# Designing a minibinder against a YdhG-like protein

This site on a YdhG-like domain-containing protein mixes two kinds of chemistry. Along one helix, oily side chains sit among lysines, arginines and glutamates, with aromatic rings on nearby loops and strands. How can a binder cover such a surface when burying an unpaired charge is costly?

The target: MSTNTETQKSARTSQGFTDDEKAAMRERAKELKAEARISKNKAEGENAALAAIAAMQEPDRSMAARLHEIIKANAPSLSAKTWYGMPAYADNDGNVICFFQSAEKFKARYATLGFNDRAKLDEGDMWPTAFALKGLTAVEEARIVALVKKAVS

The starting binder, 90 residues long: MTENELREEIRRLRDAAKTPEEGYRGVKEAIRLMRRVFPEFDLDDIDEIIWELANDPVLNGGEPSAEAFRAALQLAVDLSQFAAFRRRRQ

A model of the two together, with the target as the first chain:
């Protein structure tokens, strides 16, 4: 037998998958489709956040850009978006965990890194919910890395 | 080519797929390799399921997209493992 032909060889050569196996395969495809949609929406939110950052004046633009990279690296479970026109970082349920408020936007002397009530910063009876930022040195960045990791823990 | 080598090659094709053209060629190659590694199985259903995801209009927006092709290549990884498990049940 040099070749195997479809109908003449009968079903013994056609090792197809069962209906249950095909259903499992389609369920896996559905999961991957859902995962890819989440990744696409995350990219769109990030682009909006980066556009909001690009519209800021210095020094806030540079600080916001650096904070964006810090949060992306240290809290990858958060998705970037805009919130009231500000760069913001939300959990999978859409709750904004933290945000950056430019000084210019609110006519303040300083920018603000703020944390909303879903941020897991609870410690005793008093804990931080916002910080004034006038600059980012290595010291401030290290503090922010720790805060962001704790906020999403 | 072993089953493990097949899965690793499909992962490589997924990671290399930066453009729709690279993604399309990657999916074609992944399915070709699967048929070579599992000649005892009729892979037509797997072929169809993979291409259905690769061309899903909700996922790709109605145009070929590298993102949709990479998802399809990940599905090819998982379904090649499915075929490997099926082989061991015989």
């Amino acid at each position: 037998m040099s070749t195997n032909t479809e109908t003449q060889k009968s079903a013994r050569t056609s090792q197809g998958f069962t209906d249950d196996e095909k259903a499992a395969m389609r369920e896996r495809a559905k999961e991957l489709k859902a995962e890819a949609r989440i990744s696409k929406n995350k990219a769109e939110g990030e682009n909006a956040a980066l556009a909001a950052i690009a519209a800021m004046q210095e020094p806030d633009r540079s600080m916001a850009a650096r904070l964006h990279e810090i949060i992306k690296a240290n809290a990858p479970s958060l998705s970037a978006k805009t919130w009231y026109g500000m760069p913001a970082y939300a959990d999978n349920d859409g709750n904004v965990i933290c945000f950056f408020q430019s000084a210019e936007k609110f006519k303040a002397r300083y920018a603000t890194l703020g944390f909303n009530d879903r941020a897991k910063l609870d410690e005793g009876d008093m804990w931080p919910t916002a910080f004034a930022l006038k600059g980012l040195t290595a010291v401030e960045e290290a503090r922010i890395v720790a805060l962001v990791k704790k906020a999403v823990s | 080519m072993t089953e493990n080598e097949l899965r690793e090659e499909i992962r490589r094709l997924r990671d290399a797929a930066k453009t729709p053209e690279e993604g399309y060629r990657g999916v074609k190659e992944a399915i070709r390799l699967m048929r070579r590694v599992f000649p005892e199985f009729d892979l037509d259903d797997i072929d169809e399921i993979i291409w259905e995801l690769a061309n899903d209009p909700v996922l790709n927006g109605g145009e070929p997209s590298a993102e949709a092709f990479r998802a399809a290549l990940q599905l090819a990884v998982d379904l090649s493992q499915f075929a490997a498990f099926r082989r061991r049940r015989q």

At the outset, the binder's third and fourth helices lie against the target from Glu21 to Arg37, while a binder loop meets target Gln15 and Phe17. Each candidate mutates the working design, the best one so far. All structures and binding outcomes here are computed, not measured.

## I49A/L53I

What if helix 3 trades Ile49 for alanine and Leu53 for isoleucine?

Prediction: Binding is expected to weaken. Binder Ile49 rests against target Met25 and Arg26, whereas alanine finds no steady partner. Binder Ile53 keeps target Lys33 and adds Ala29, while the binder's Asp56 switches its salt bridge from Lys33 to Arg37. Lost hydrophobic coverage is a plausible cause, though neither mutation is isolated.

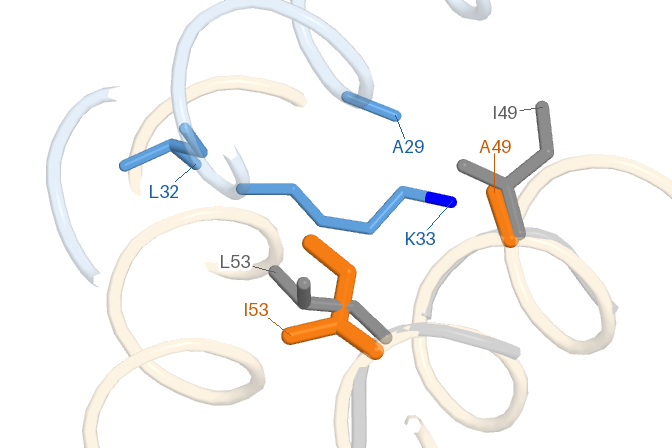
I49A/L53I near target Ala29, Leu32 and Lys33, with old side chains gray, new ones orange and target residues blue. Each close-up shows one of several predicted models, with close polar atoms joined by dashes; some don't hold up in repeat predictions, and the text doesn't count them.

## L75V

Can valine stand in for Leu75 on helix 4?

Prediction: Computed affinity decreases sharply. Leucine nestles among target Arg28, Ala29 and Leu32. The variant cannot be placed reliably on the target, so we can only infer that the shorter valine underfills this spot.

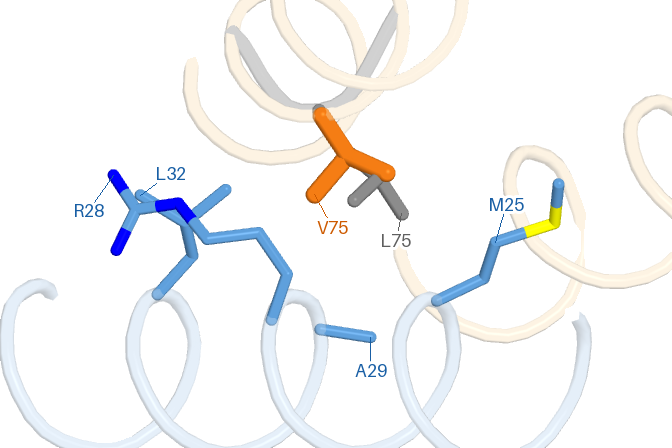
L75V overlaid on the earlier pose, with target Met25, Arg28, Ala29 and Leu32.

## D42T/D78Y

What happens when two binder aspartates become threonine and tyrosine?

Prediction: The pair is predicted to be neutral and is not kept. Loop position 42 hydrogen-bonds to target Gln15 through its backbone, which threonine does too. On helix 4, Tyr78 still touches target Arg28 but gives up the salt bridge. New contacts with target Arg37 and Lys40 elsewhere may compensate.

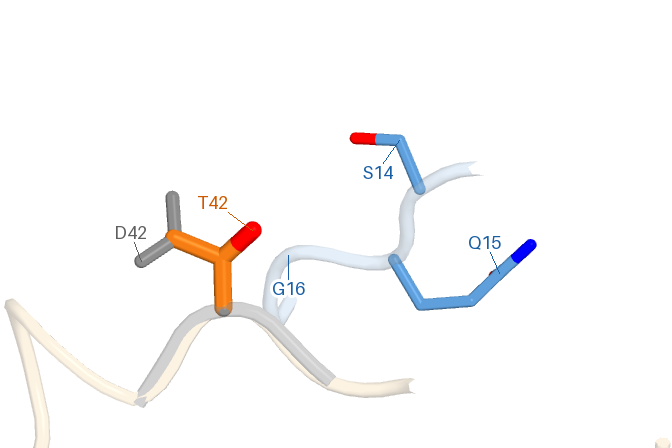
D42T beside target Ser14, Gln15 and Gly16.

## I49K

How does lysine fare in place of the binder's Ile49?

Prediction: It is predicted to be strongly deleterious, and no dependable bound arrangement emerges. Isoleucine covers target Met25 and Arg26, so lysine would probably put a positive charge beside both an oily side chain and another positive charge.

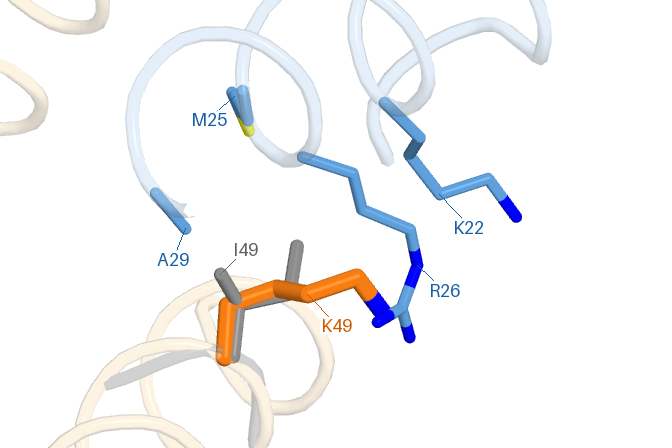
I49K overlaid on the earlier pose, with target Lys22, Met25, Arg26 and Ala29.

## R7I/A71Y

What comes of isoleucine at position 7 on helix 1 and tyrosine at 71 on helix 4?

Prediction: Modelled affinity increases greatly, and this becomes the working design. Binder Arg7 has no steady partner, but isoleucine lies against target Asp117. Binder Ala71 only grazes target Leu32 and Ala36, while the larger tyrosine settles onto Ala36.

The interface also spreads, with binder Gln81 now touching target Trp83 and hydrogen-bonding to Asp117. Engaging this second patch may explain the gain, but the credit cannot be divided between the mutations.

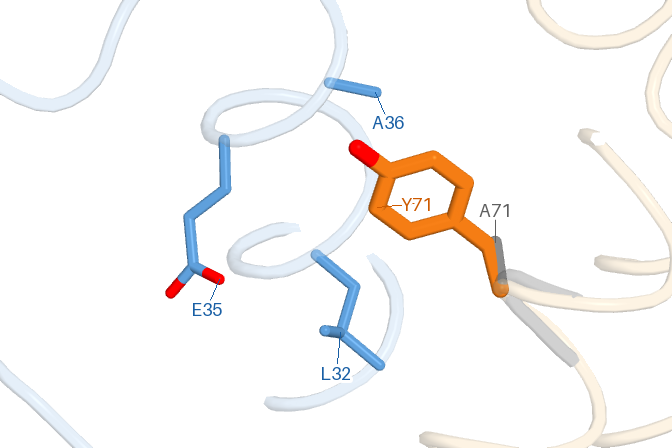
A71Y with target Leu32, Glu35 and Ala36.

## D56W/D78F

Do aromatic rings suit the positions of binder Asp56 and Asp78?

Prediction: Together they are predicted to impair binding severely. The rings still touch target Lys33 and Arg28, respectively, but both salt bridges vanish. Position 78 also loses the hydrogen bonds to target Trp83 and Tyr84 that it makes in the working design, and helix 1 loses its salt bridges. Bulk seems a poor substitute for these polar pairings.

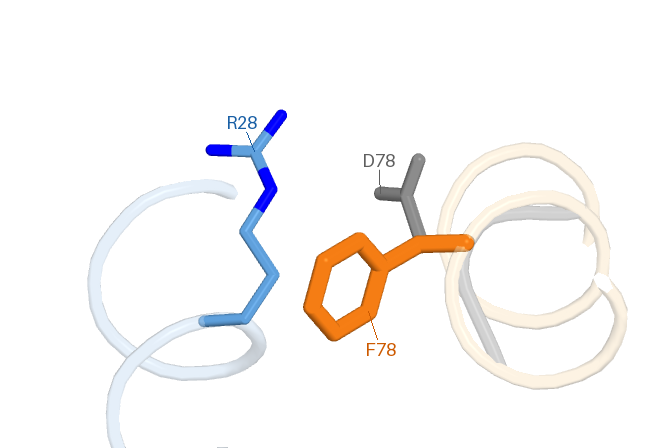
D78F next to target Arg28.

## I7A/E8D

What if the neighbors Ile7 and Glu8 on helix 1 are both shortened?

Prediction: Expected affinity decreases steeply. Binder Asp8 preserves glutamate's salt bridge to target Arg118, but Ala7 scarcely reaches target Asp117. That makes the lost isoleucine contact the likelier cause.

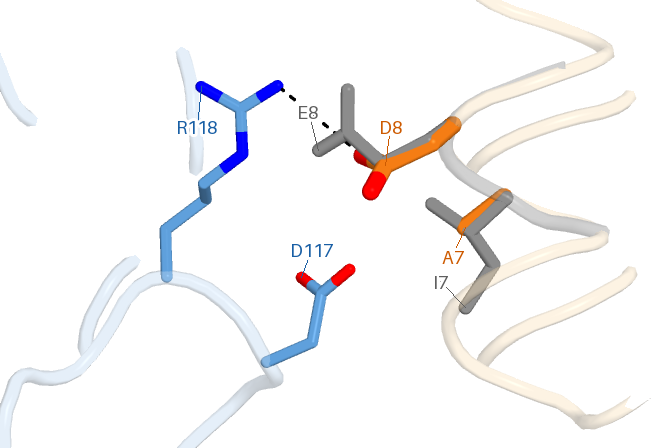
I7A/E8D facing target Asp117 and Arg118.

## E48L/F82D

How does the binder respond to leucine at 48 and aspartate at 82?

Prediction: This candidate is predicted to weaken binding greatly. On helix 4, Phe82 sits among target Phe17, Glu21, Met25, Tyr84 and Phe106, whereas aspartate merely brushes Met25. Glu48 on helix 3 has only a glancing contact with target Arg26 to lose. The damage probably comes from replacing a ring with a small acid in largely hydrophobic surroundings.

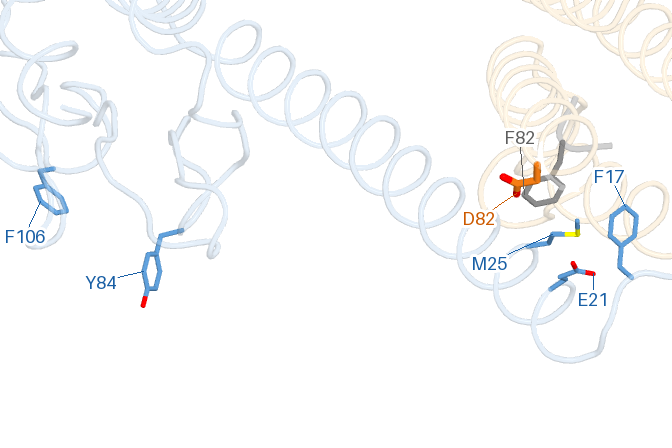
F82D amid target Phe17, Glu21, Met25, Tyr84 and Phe106.

## R86F

Could phenylalanine replace Arg86, near the end of helix 4?

Prediction: Computed affinity decreases substantially. Arginine leans on target Phe17, pairs with Glu21 and hydrogen-bonds to the Gly16 backbone. Phenylalanine touches target Glu21 and Phe106 but can form neither polar link, which likely explains the drop. Binder Glu40 also loses its backbone hydrogen bond to target Gln15.

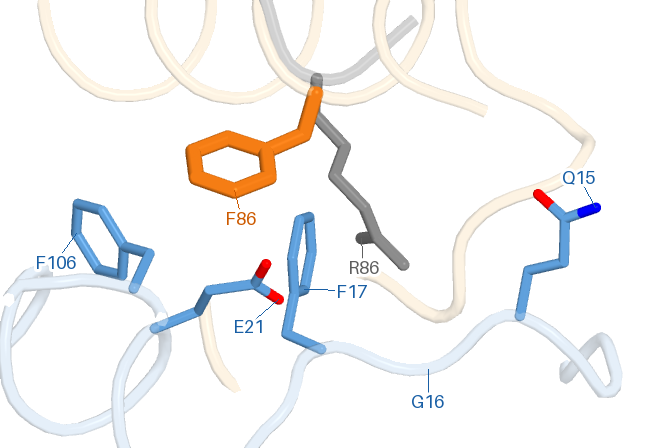
R86F with target Gln15, Gly16, Phe17, Glu21 and Phe106.

## D78G

What happens with glycine in place of binder Asp78?

Prediction: The mutation is predicted to be highly deleterious. Aspartate's links to target Arg28, Trp83 and Tyr84 all disappear, as do helix 1's salt bridges to target Asp117 and Arg118. Aspartate may help hold the two patches together, and flexible glycine may also destabilize helix 4.

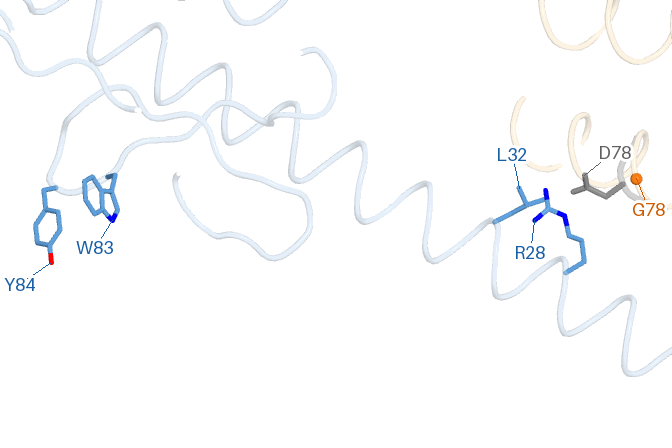
D78G near target Arg28, Leu32, Trp83 and Tyr84.

## E8Q

Does it matter if binder Glu8 becomes glutamine, similar in size but uncharged?

Prediction: Binding is expected to weaken markedly. Glutamate pairs with target Arg118 despite the like charge of Asp117 nearby. Glutamine makes no lasting contact, and binder Gln81 loses its hydrogen bond to target Asp117. The attraction apparently outweighs the repulsion.

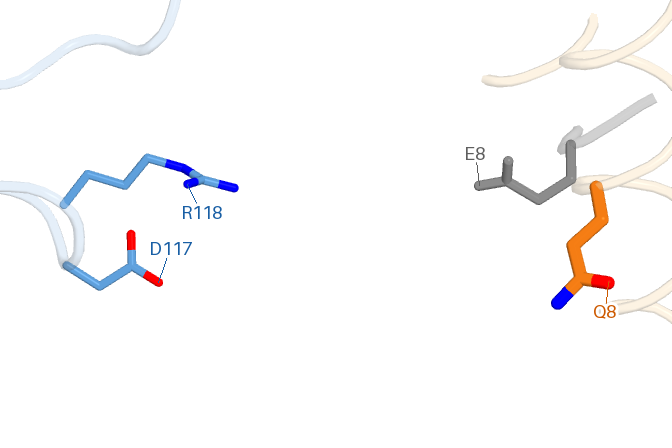
E8Q beside target Asp117 and Arg118.

## F85L/R86Q

What about leucine and glutamine at positions 85 and 86 of helix 4?

Prediction: The combination is predicted to impair binding greatly. Leucine retains phenylalanine's contact with target Phe99 but exchanges Phe115 for Trp83. Glutamine hydrogen-bonds to target Glu21, yet lacks arginine's salt bridge and its bond to Gly16. Either mutation could contribute, although the polar losses echo R86F.

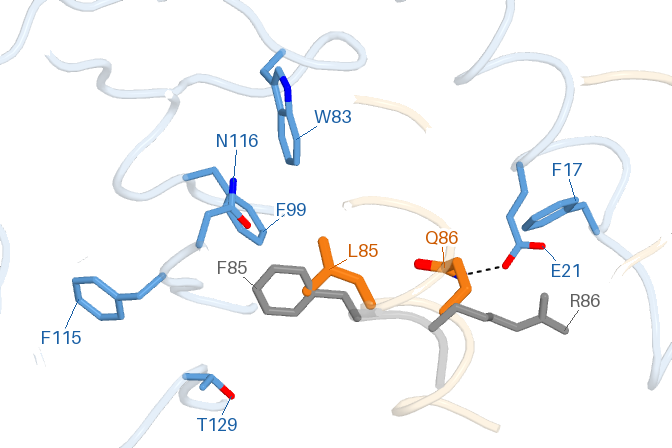
F85L/R86Q among target Phe17, Glu21, Trp83, Phe99, Phe115, Asn116 and Thr129.

## E8D

What does shortening binder Glu8 do on its own?

Prediction: Modelled affinity is essentially unchanged, and glutamate stays. Aspartate maintains the salt bridge with target Arg118, suggesting that charge matters more than length here. This also points to I7A as the main liability in I7A/E8D.

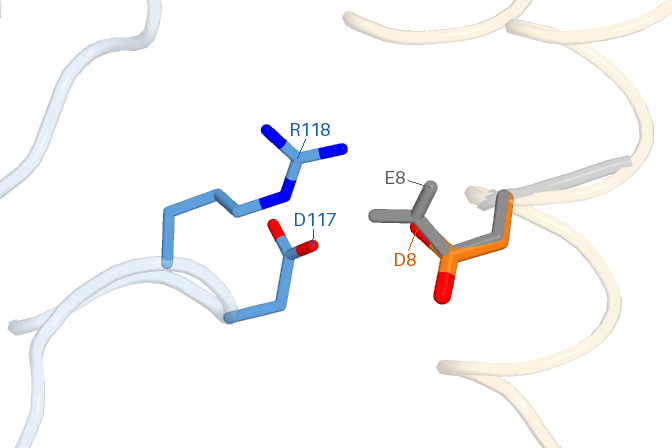
E8D alongside target Asp117 and Arg118.

## E8W/E52L

How do tryptophan and leucine fare in place of two binder glutamates?

Prediction: Computed affinity decreases by a wide margin. Binder Glu8 pairs with target Arg118, and Glu52 on helix 3 with target Arg26. Neither replacement holds a contact, and binder Arg11 loses its bridge to target Asp117. The result fits a preference for an acid at position 8, but leaves the share of E52L unresolved.

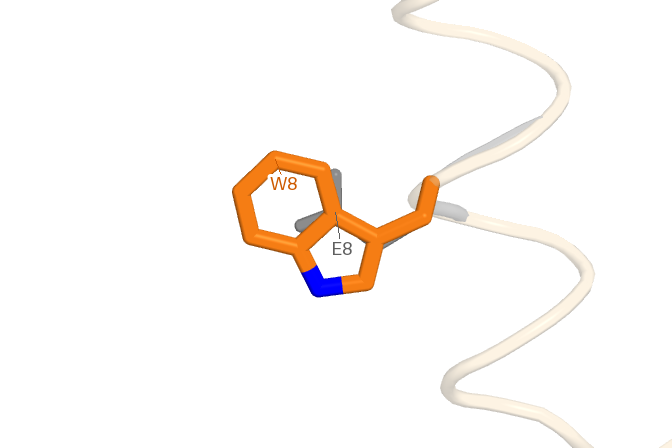
E8W, with no target residue near enough to be drawn.

## D56E

What if Asp56 on helix 3 grows by one methylene group?

Prediction: The mutation is predicted to strengthen binding and joins the working design. Both acids touch target Lys33 and form a salt bridge with it, while binder Leu53 loses contact with target Leu32. Glutamate's reach may allow a more relaxed pairing, but the contacts themselves do not explain the gain.

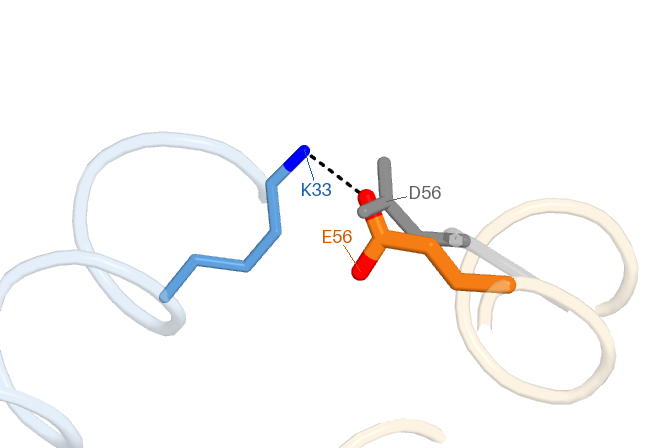
D56E next to target Lys33.

## D45Q

Can glutamine take over from Asp45 on helix 3?

Prediction: The swap is predicted to be neutral, so aspartate remains. Glutamine stays against target Lys22 without the salt bridge, and binder Glu48 gains one with target Arg26. The new pair may offset the loss, or the original may contribute little.

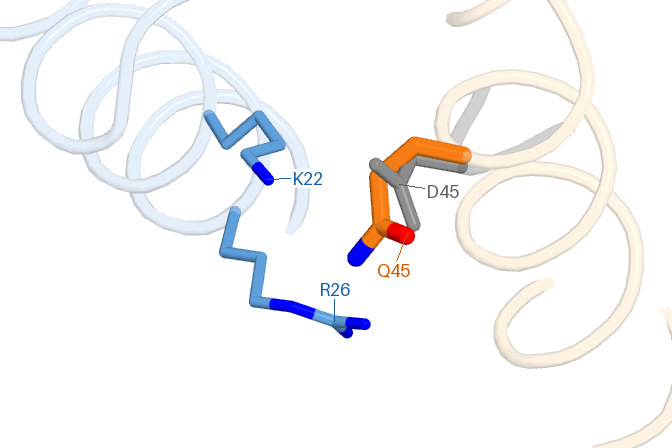
D45Q with target Lys22 and Arg26.

## E56L

How does leucine compare with glutamate at binder position 56?

Prediction: Leucine is expected to weaken binding considerably. It still touches target Lys33 but cannot pair with its charge. Farther away, binder Phe85 loses contact with target Gly114 and Phe115, and new polar links to target Asn95 and Arg26 do not appear to compensate. Since both acids outperform leucine, negative charge seems to matter here.

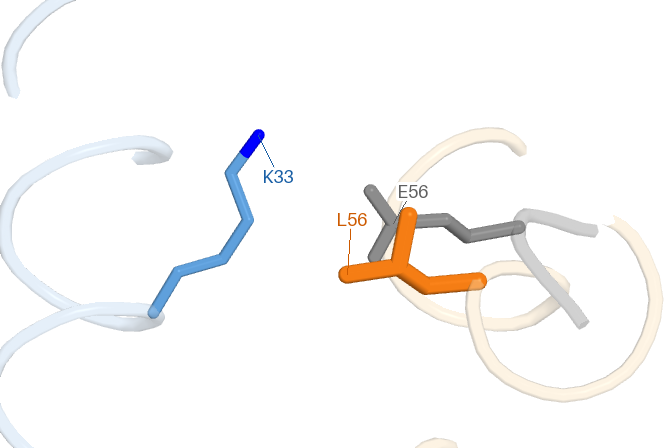
E56L beside target Lys33.

## The final design: R7I/D56E/A71Y

The best design overall carries R7I, D56E and A71Y. Its modelled interface is confident, and its predicted binding is far stronger than that of the starting binder.

Its sequence: MTENELIEEIRRLRDAAKTPEEGYRGVKEAIRLMRRVFPEFDLDDIDEIIWELANEPVLNGGEPSAEAFRYALQLAVDLSQFAAFRRRRQ

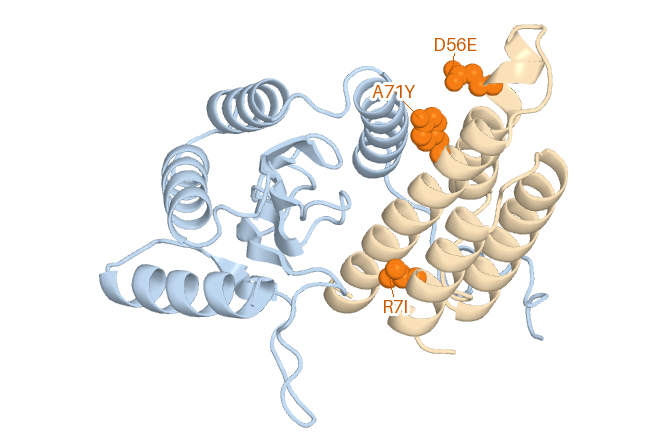
The final complex, with the target pale blue, the binder pale orange and the R7I, D56E and A71Y side chains as orange spheres.

## What this target wants from a binder

The predictions favor a well-filled hydrophobic center. Binder Ile49 and Leu75 cover the target helix from Met25 to Leu32, and binder Phe82 sits among the target's aromatic rings. They also favor reaching the second patch, with binder Ile7 against target Asp117 and binder Phe85 against target Phe99 and Phe115. Binder Tyr71 covers target Ala36, although it, like Phe82 and Phe85, is never tested alone.

Around that center, the models prefer matched charges: either acid at binder position 8 for target Arg118, an acid at 56 (preferably glutamate) for target Lys33, and arginine at 86 for target Glu21 and the Gly16 backbone. Aspartate at 78 suits target Arg28 and Trp83. It looks replaceable in the starting binder but important once the second patch is engaged.

The changes to avoid, by these predictions, are shrinking the hydrophobic side chains, putting charges in their place, and exchanging those paired charges for neutral or oily groups. Binder positions 42 and 45 appear more forgiving, so a salt bridge in a model is not always one that a design needs.